# Building an antibody against a basic, greasy patch on a bacterial transcriptional regulator

The target here is a putative transcriptional regulator from bacteria, and the site is awkward because it asks for two kinds of chemistry at once. Part of it is greasy: leucines, alanine and methionine exposed along helices and the loops that join them. Around that grease sit many lysines and arginines, with only a few acids among them. A binder has to cover the nonpolar surface without leaving the positive charges unanswered, and any lysine or arginine it brings needs an acid to pair with.

The binder is an antibody Fv, with heavy chain HC and light chain LC. Everything below, contacts and outcomes alike, is what a structure prediction model expects, not something measured, and real binding may differ.

Target sequence: MEAVREPAPVAKPARGSKKSRARSRSGIEPNNVRKLRQEAMMSKAELARRAGVSPLTIDRVEAGCPCRMDTKRKILEALGLKPSARAEVWPDIDAQS

Starting Fv (HC, then LC): VH: EVQLVQSGAEVKKPGESLRISCKGSGYNNNNYYSEWVRQMPGKGLEWMGDIALYISRKNYSPSFQGHVTISADKSISTAYLQWSSLKASDTAMYYCARTSRTPGGVAEYWGQGTLVTVSS VL: DIVMTQTPLSLPVTPGEPASISCKSSQSLLDEFDGKDLLTWYLQKPGQSPQLLIYWATNRASGVPDRFSGSGSGTDFTLKISRVEAEDVGVYYCQNEHGRRRTFGQGTKLEIK

Structure prediction before any mutation:
Amino acid sequence: MEAVREPAPVAKPARGSKKSRARSRSGIEPNNVRKLRQEAMMSKAELARRAGVSPLTIDRVEAGCPCRMDTKRKILEALGLKPSARAEVWPDIDAQS
Amino acid sequence: EVQLVQSGAEVKKPGESLRISCKGSGYNNNNYYSEWVRQMPGKGLEWMGDIALYISRKNYSPSFQGHVTISADKSISTAYLQWSSLKASDTAMYYCARTSRTPGGVAEYWGQGTLVTVSS
Amino acid sequence: DIVMTQTPLSLPVTPGEPASISCKSSQSLLDEFDGKDLLTWYLQKPGQSPQLLIYWATNRASGVPDRFSGSGSGTDFTLKISRVEAEDVGVYYCQNEHGRRRTFGQGTKLEIK
């Protein structure tokens, strides 16, 4: 396993009124999306296009915002990884299921 | 029809470099992983590693990490396996295979094999 | 890494009789993402490239005769041939997929005795 670093602490926006943005530390999903994207020399926009998601979605995921399993599957594939490798991107994914 | 055609048999001496190839046809290029499998004379199959052609992400078996280089040229649908300095123990049959996204990334398509013989 | 243990390593069979090959993994191969066991069976006939037989532990690949069946889940898997034919001779391999890696079993050489 490549050296996995905890993503940088999410710089929290001004406290928003939306439930999905007002979260405790337990609502953060540490991941290696930024690291793996950069290893592949991809911009956020390139990853978003390959995954079929918006660039905002990539920004949010890299900042540690939780996302649906469907989105995780799309990002994994766009990073050139099979679903079986998901824990290398989201280290806690199978512990929470 | 999906086809994988590998480069021809090679006879080399220890210390020489070598690159063998696996060219695919009959499929689109953005959904496949190319895999390399070694079979030493009289022995079983050994998974060496793979590459996601569309972004060139490669993965190696620990046994082959640092011993070979896997690469690809997606513009010609070709994967490569390369040694910088061959050893006699590299004498083997080398297969490429490609997964499809359905069913679940298994190696459905296989090349014919490339026999590499390394002897002094 | 996952260790795959295949038994027996040599399997002589009388034509027309059943055959059974075991494959055990050191860790569960159940992929909770898709609910499938990521265990694959291949056959390598003499002088040929490997060919896919069974994927997801139990699903026959296109063109594979009904006499081949796969079973098991988690860590214990079995390939069965209900009635061995001469064309079934070769080496049978199980293979896992776990993380970014794959591992073959040692192979089972099926022969007609």

Numbering runs sequentially along each chain, so it is not Kabat. Binder residues carry HC or LC; the others belong to the target.

In the starting pose, HC E35 and D50 paired with the target's K82, and HC R57 paired with E39. LC D31 and D34 answered R86 and R73, while LC R100 paired with E88. The nonpolar contacts came mainly from HC I55 and LC F33. Each variant below was one replacement made on the current lead, which at first was this starting design.

## 1. HC T99I

T99 sits in CDR-H3 and had no lasting contact with the target. The replacement swapped a small polar side chain for a larger, greasy one. It was predicted to be neutral, so T99 stayed. I99 only grazed the target's K82. A nonpolar side chain has little to offer a lysine's charge, which probably explains why the extra bulk earned nothing.

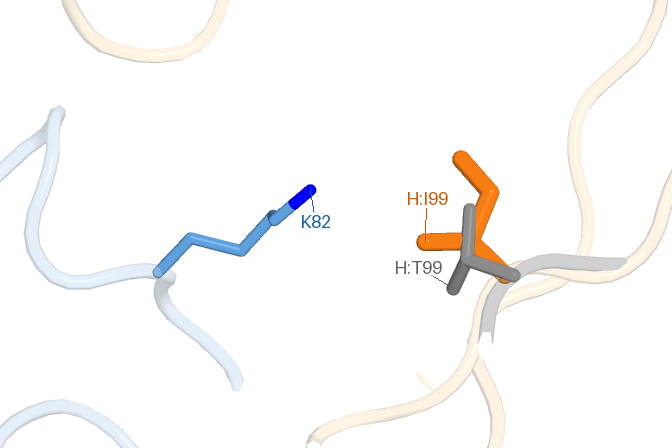
HC T99I, with the old side chain in gray, the new one in orange and the target's K82 in blue. In every panel, a dashed line is a polar contact in that particular model; the text follows the consensus of the predictions, so the two can differ.

## 2. HC Y54A

Y54, in CDR-H2, lay at the edge of the interface and made only slight contact with the target's R50. Alanine removed the whole aromatic ring. Predicted affinity was essentially unchanged, and the current lead kept Y54. In the variant, the backbone of A54 formed a hydrogen bond to R50. The tyrosine ring had been doing little in this pose, so there was probably little to lose.

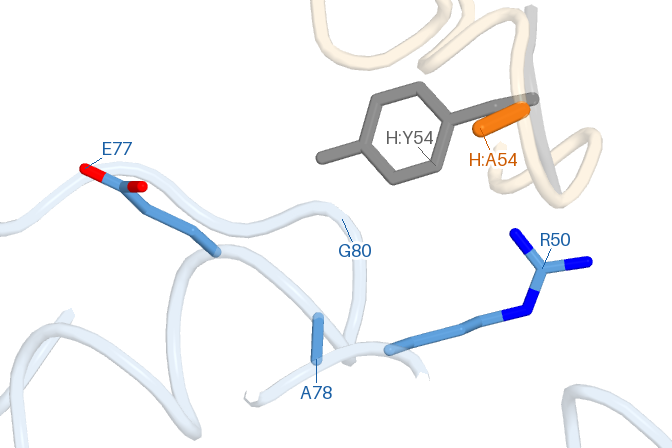
HC Y54A, shown with the target's R50, E77, A78 and G80.

## 3. LC R102S

R102 is in CDR-L3, where its positive charge sat close to the target's K82, also positive. Serine took that charge away. On paper this relieves a repulsion, yet predicted affinity barely moved, and R102 was retained. S102 had no lasting target contact of its own. The likely reading is that the clash of like charges was mild, and that serine put nothing in its place.

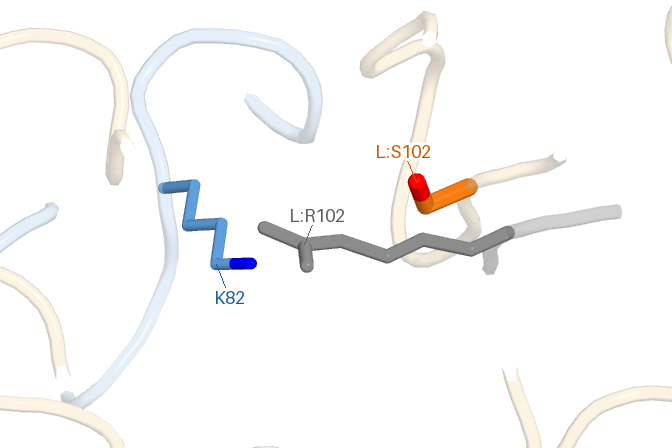
LC R102S, shown with the target's K82.

## 4. LC L38A

L38 belongs to CDR-L1 and just brushed the target's S84. Alanine trimmed it to a stub. The replacement was predicted to be neutral, and the current lead did not change. A38 no longer reached the target at all, which fits a position whose direct contribution was already small.

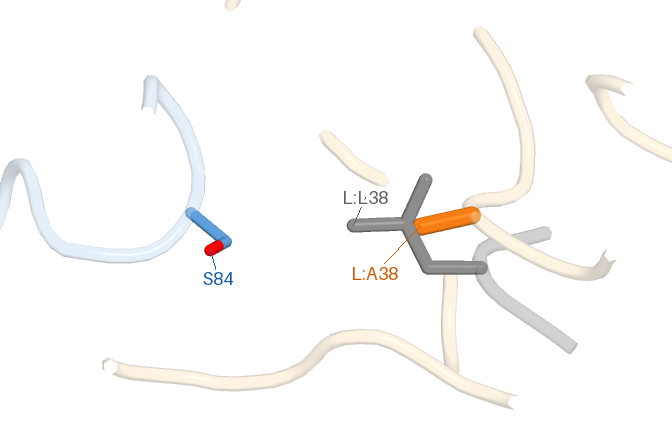
LC L38A, shown with the target's S84.

## 5. LC F33Y

F33, also in CDR-L1, was a major nonpolar contact, resting against the target's M69, R73, L76, P83 and R86. Tyrosine keeps the aromatic ring and adds a hydroxyl. Predicted affinity held level, so F33 remained. Y33 still lay against M69 and R86, and its side chain made a hydrogen bond to the backbone of I93. That new bond may have offset the contacts that were lost.

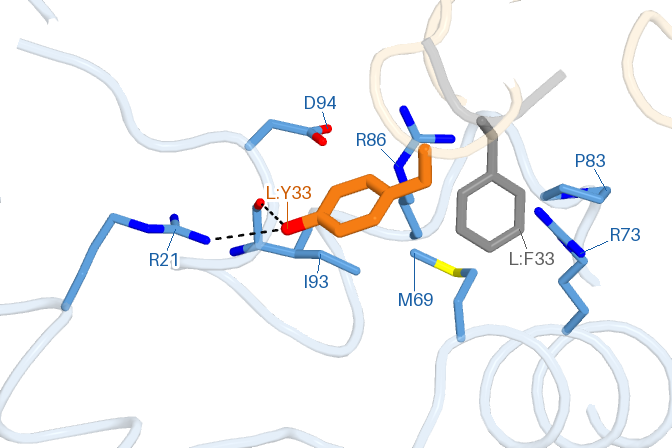
LC F33Y, shown with the target's R21, M69, R73, P83, R86, I93 and D94.

## 6. LC L38V

This variant returned to L38 and its glancing contact with S84, this time with valine, which is intermediate in size between leucine and alanine. Predicted affinity fell, and L38 was kept. The model did not settle on a dependable placement for V38, so there are no new contacts to interpret. Lost size cannot be the explanation, since the smaller alanine was tolerated here; the contacts leave this result unexplained.

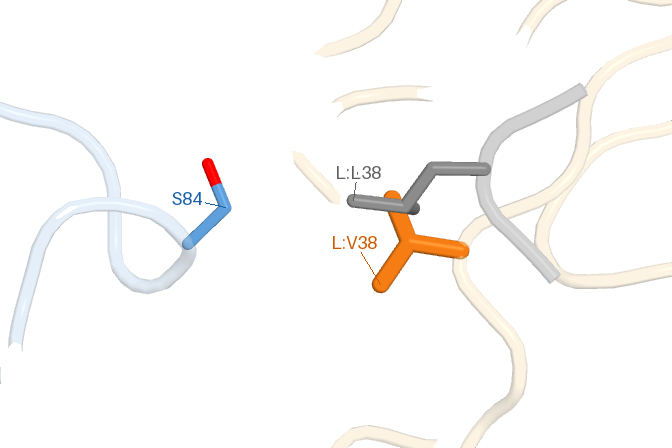
LC L38V, shown with the target's S84.

## 7. HC Y33D

Y33 in CDR-H1 lay over the target's G80 and K82, and its side chain made a hydrogen bond to the backbone of L81. Aspartate gave up the ring for a negative charge. The trade came out even in predicted affinity, and Y33 stayed in the current lead. D33 formed a salt bridge with K82. Elsewhere, the side chain of HC R101 bonded to the backbone of L81, and the backbone of LC R100 bonded to E88. The new charge pair probably made up for the lost aromatic contact.

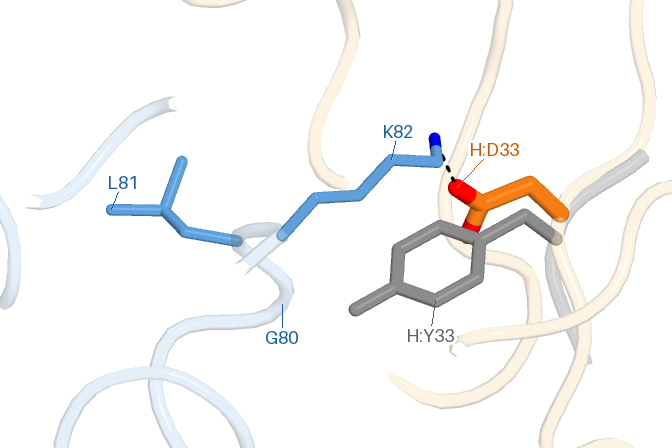
HC Y33D, shown with the target's G80, L81 and K82.

## 8. HC I55V

I55 sits in CDR-H2 over the greasy part of the site, touching the target's M42, L79 and G80. Valine is the same kind of side chain, one carbon shorter. With this replacement, predicted affinity rose, and I55V was carried into the current lead. V55 itself kept only M42, while neighboring HC Y54 now lay against R50. With contacts lost at one position and gained at another, the list does not clearly explain the improvement.

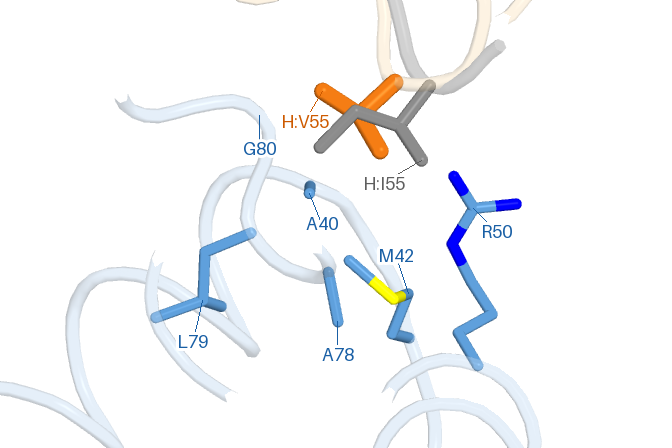
HC I55V, shown with the target's A40, M42, R50, A78, L79 and G80.

## 9. LC F33Y, on the new lead

The same replacement was tried again now that HC carried V55. In this pose F33 touched the target's M69, R73, P83, R86 and I93. Again the change was predicted to be neutral, and F33 stayed. Y33 rested on M69 and R73 only, without the hydrogen bond seen earlier. Since both tyrosine variants held their ground, keeping an aromatic ring seems to matter more here than the exact set of contacts.

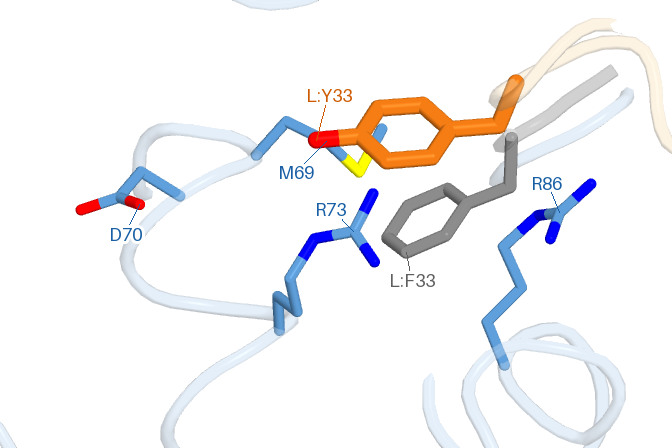
LC F33Y, with the old binder laid onto the new pose and the target's M69, D70, R73 and R86 shown.

## 10. HC V55M

V55 touched M42 in the current lead. Methionine is longer and more flexible, but still nonpolar. Predicted affinity stayed about where it was, so V55 was kept. M55 moved its contact to L79 and G80, HC R57 also reached G80, and HC P103 met P83, while HC Y54 lost its contact with R50. One set of modest contacts seems to have been exchanged for another.

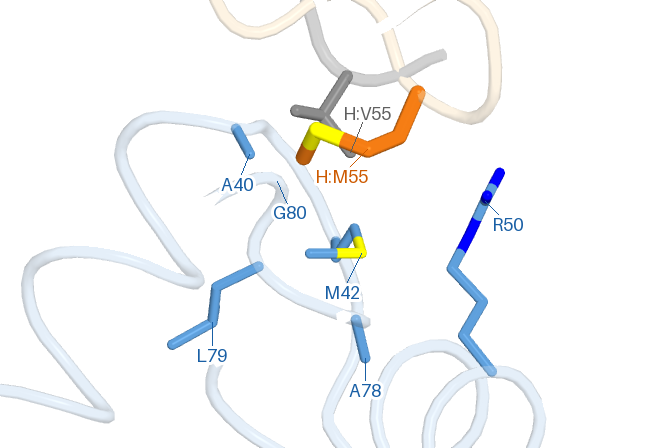
HC V55M, shown with the target's A40, M42, R50, A78, L79 and G80.

## 11. LC F33S

Here F33, with its contacts to M69, R73, P83, R86 and I93, gave way to serine, which is small, polar and has no ring. The variant was predicted to be deleterious, and F33 held its place. S33 kept only R86, and HC Y33 also lost its hydrogen bond to the backbone of G80. Serine probably cannot cover the nonpolar surface that an aromatic ring covers, which agrees with tyrosine being tolerated at the same position.

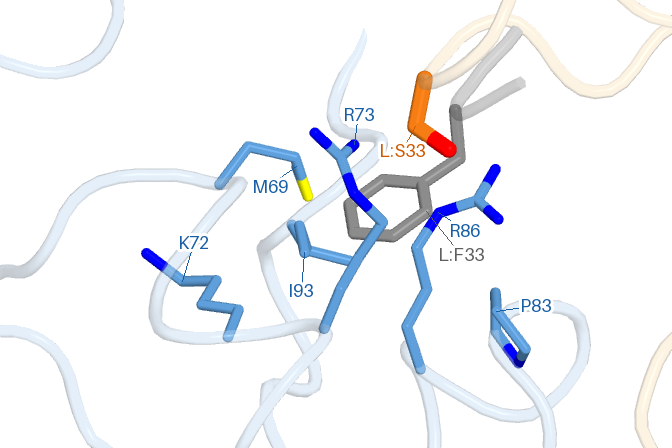
LC F33S, shown with the target's M69, K72, R73, P83, R86 and I93.

## 12. HC Y54N

In the current lead, Y54 lay against the target's R50. Asparagine is smaller and polar, with no ring. Predicted affinity did not shift noticeably, and Y54 stayed. The backbone of N54 made a hydrogen bond to R50, V55 spread onto L79 and G80, and the side chain of HC R101 bonded to the backbone of E77. These gains may have balanced the lost aromatic contact.

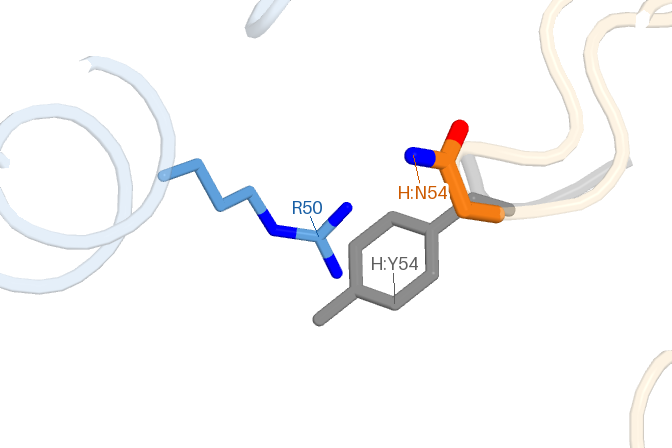
HC Y54N, shown with the target's R50.

## 13. HC Y54L

The same tyrosine, still resting on R50, was next replaced by leucine, which is purely nonpolar. Predicted affinity was much higher, and Y54L joined I55V in the current lead. L54 lay against A40, M42 and L79, and the pose shifted. V55 now met L36, HC R57 came near the like-charged K35, and HC Y33 lost its contacts with G80 and the backbone of L81. Leucine probably suits this greasy patch in a way that small alanine and polar asparagine did not, although the shift in pose makes it hard to credit the side chain alone.

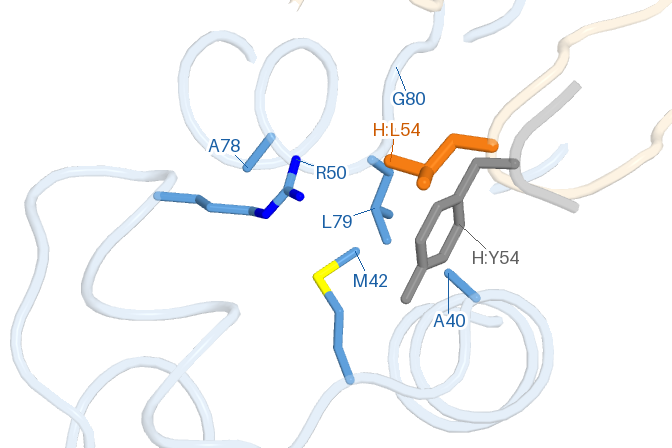
HC Y54L, with the old binder laid onto the new pose and the target's A40, M42, R50, A78, L79 and G80 shown.

## 14. HC R101N

R101, in CDR-H3, had no lasting target contact in the new pose. Asparagine removed its positive charge. The effect on predicted affinity was negligible, and R101 was left in place. N101 only skimmed E77, while HC Y33 gained a side-chain hydrogen bond to the backbone of K82 and V55 reached L81. An arginine with no partner probably had little to lose.

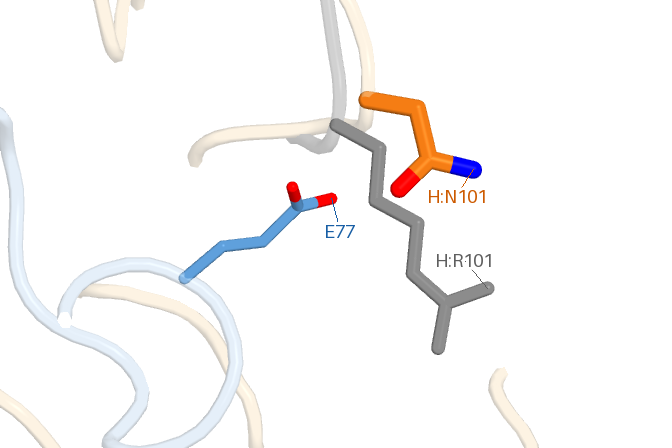
HC R101N, shown with the target's E77.

## 15. LC E97L

E97 sits in CDR-L3, where it formed a salt bridge with the target's K82 and both bonded to and lay against S84. Leucine is of similar size but has no charge. Predicted affinity dropped sharply, and E97 was retained. L97 merely grazed S84, and V55's new contact with L81 did not compensate. The likely cause is the loss of a negative charge facing a lysine.

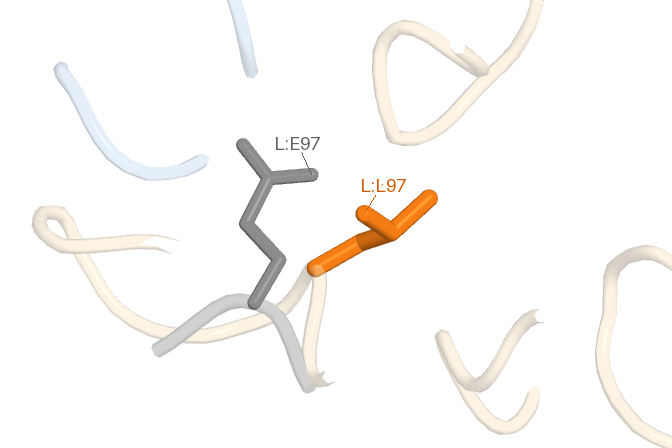
LC E97L, with the old binder laid onto the new pose; no target residue is close enough to be drawn.

## 16. HC T102S

T102, in CDR-H3, had no lasting contact with the target. Serine keeps the hydroxyl and drops a methyl group. It was predicted to be neutral, and T102 stayed. S102 made no lasting contact either, though the side chain of HC N31 bonded to the backbone of E77 and V55 touched L81. So mild a change, away from the target, would be expected to do little.

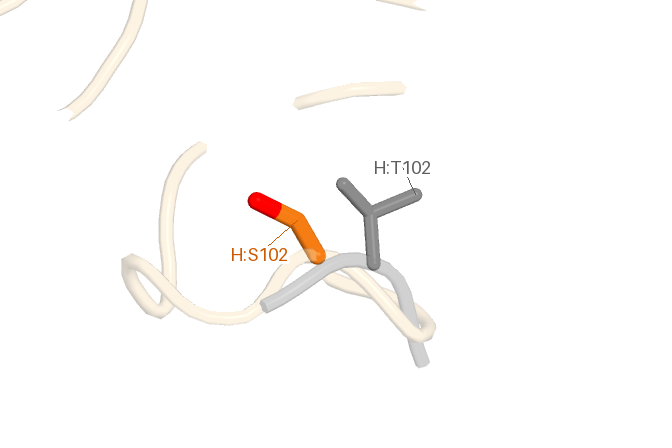
HC T102S; no target residue is close enough to be drawn.

## The best design

The best design was the lead set by Y54L, carrying HC I55V and Y54L together. Its predicted affinity was far higher than that of the starting Fv.

Final Fv (HC, then LC): VH: EVQLVQSGAEVKKPGESLRISCKGSGYNNNNYYSEWVRQMPGKGLEWMGDIALLVSRKNYSPSFQGHVTISADKSISTAYLQWSSLKASDTAMYYCARTSRTPGGVAEYWGQGTLVTVSS VL: DIVMTQTPLSLPVTPGEPASISCKSSQSLLDEFDGKDLLTWYLQKPGQSPQLLIYWATNRASGVPDRFSGSGSGTDFTLKISRVEAEDVGVYYCQNEHGRRRTFGQGTKLEIK

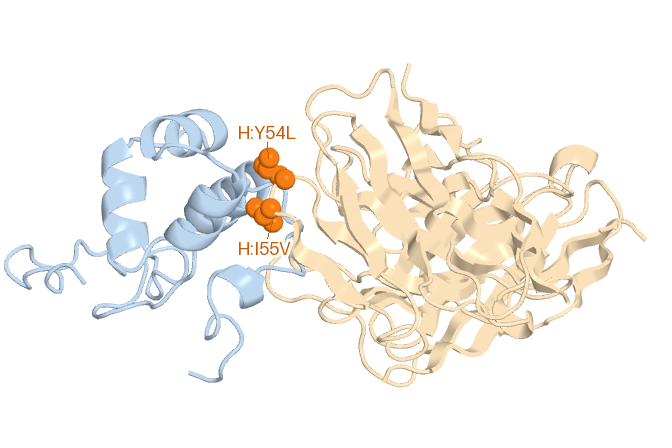
The whole final complex, with the target in pale blue, the binder in pale orange and the side chains that differ from the start as orange spheres.

## What this target wants from a binder

The predictions favor a nonpolar CDR-H2 tip over A40, M42 and L79. At HC 54, leucine was strongly preferred to tyrosine, while alanine and asparagine merely matched the tyrosine. Y54L was only tried with V55 present, so its value beside I55 is unknown. At HC 55, valine was favored over isoleucine and methionine matched valine, so a modest nonpolar side chain looks suitable.

LC 33 wants an aromatic ring: phenylalanine and tyrosine were equivalent, and serine was worse. LC 97 wants its negative charge, facing K82 beside S84. HC 33 accepted either tyrosine or aspartate in the original pose.

Other charge pairs look worth keeping, though none was tested by replacement: HC D50 with K82, HC R57 with E39, LC D31 with R86, LC D34 with R73, and LC R100 with E88.

The predictions warn against putting a greasy residue at LC 97 or a small polar one at LC 33. Valine at LC 38 is also best avoided, for reasons the contacts do not reveal. The changes tried at HC 99, 101 and 102 made little difference, so those positions seem less pressing than the CDR-H2 tip and the acids that answer the target's lysines and arginines.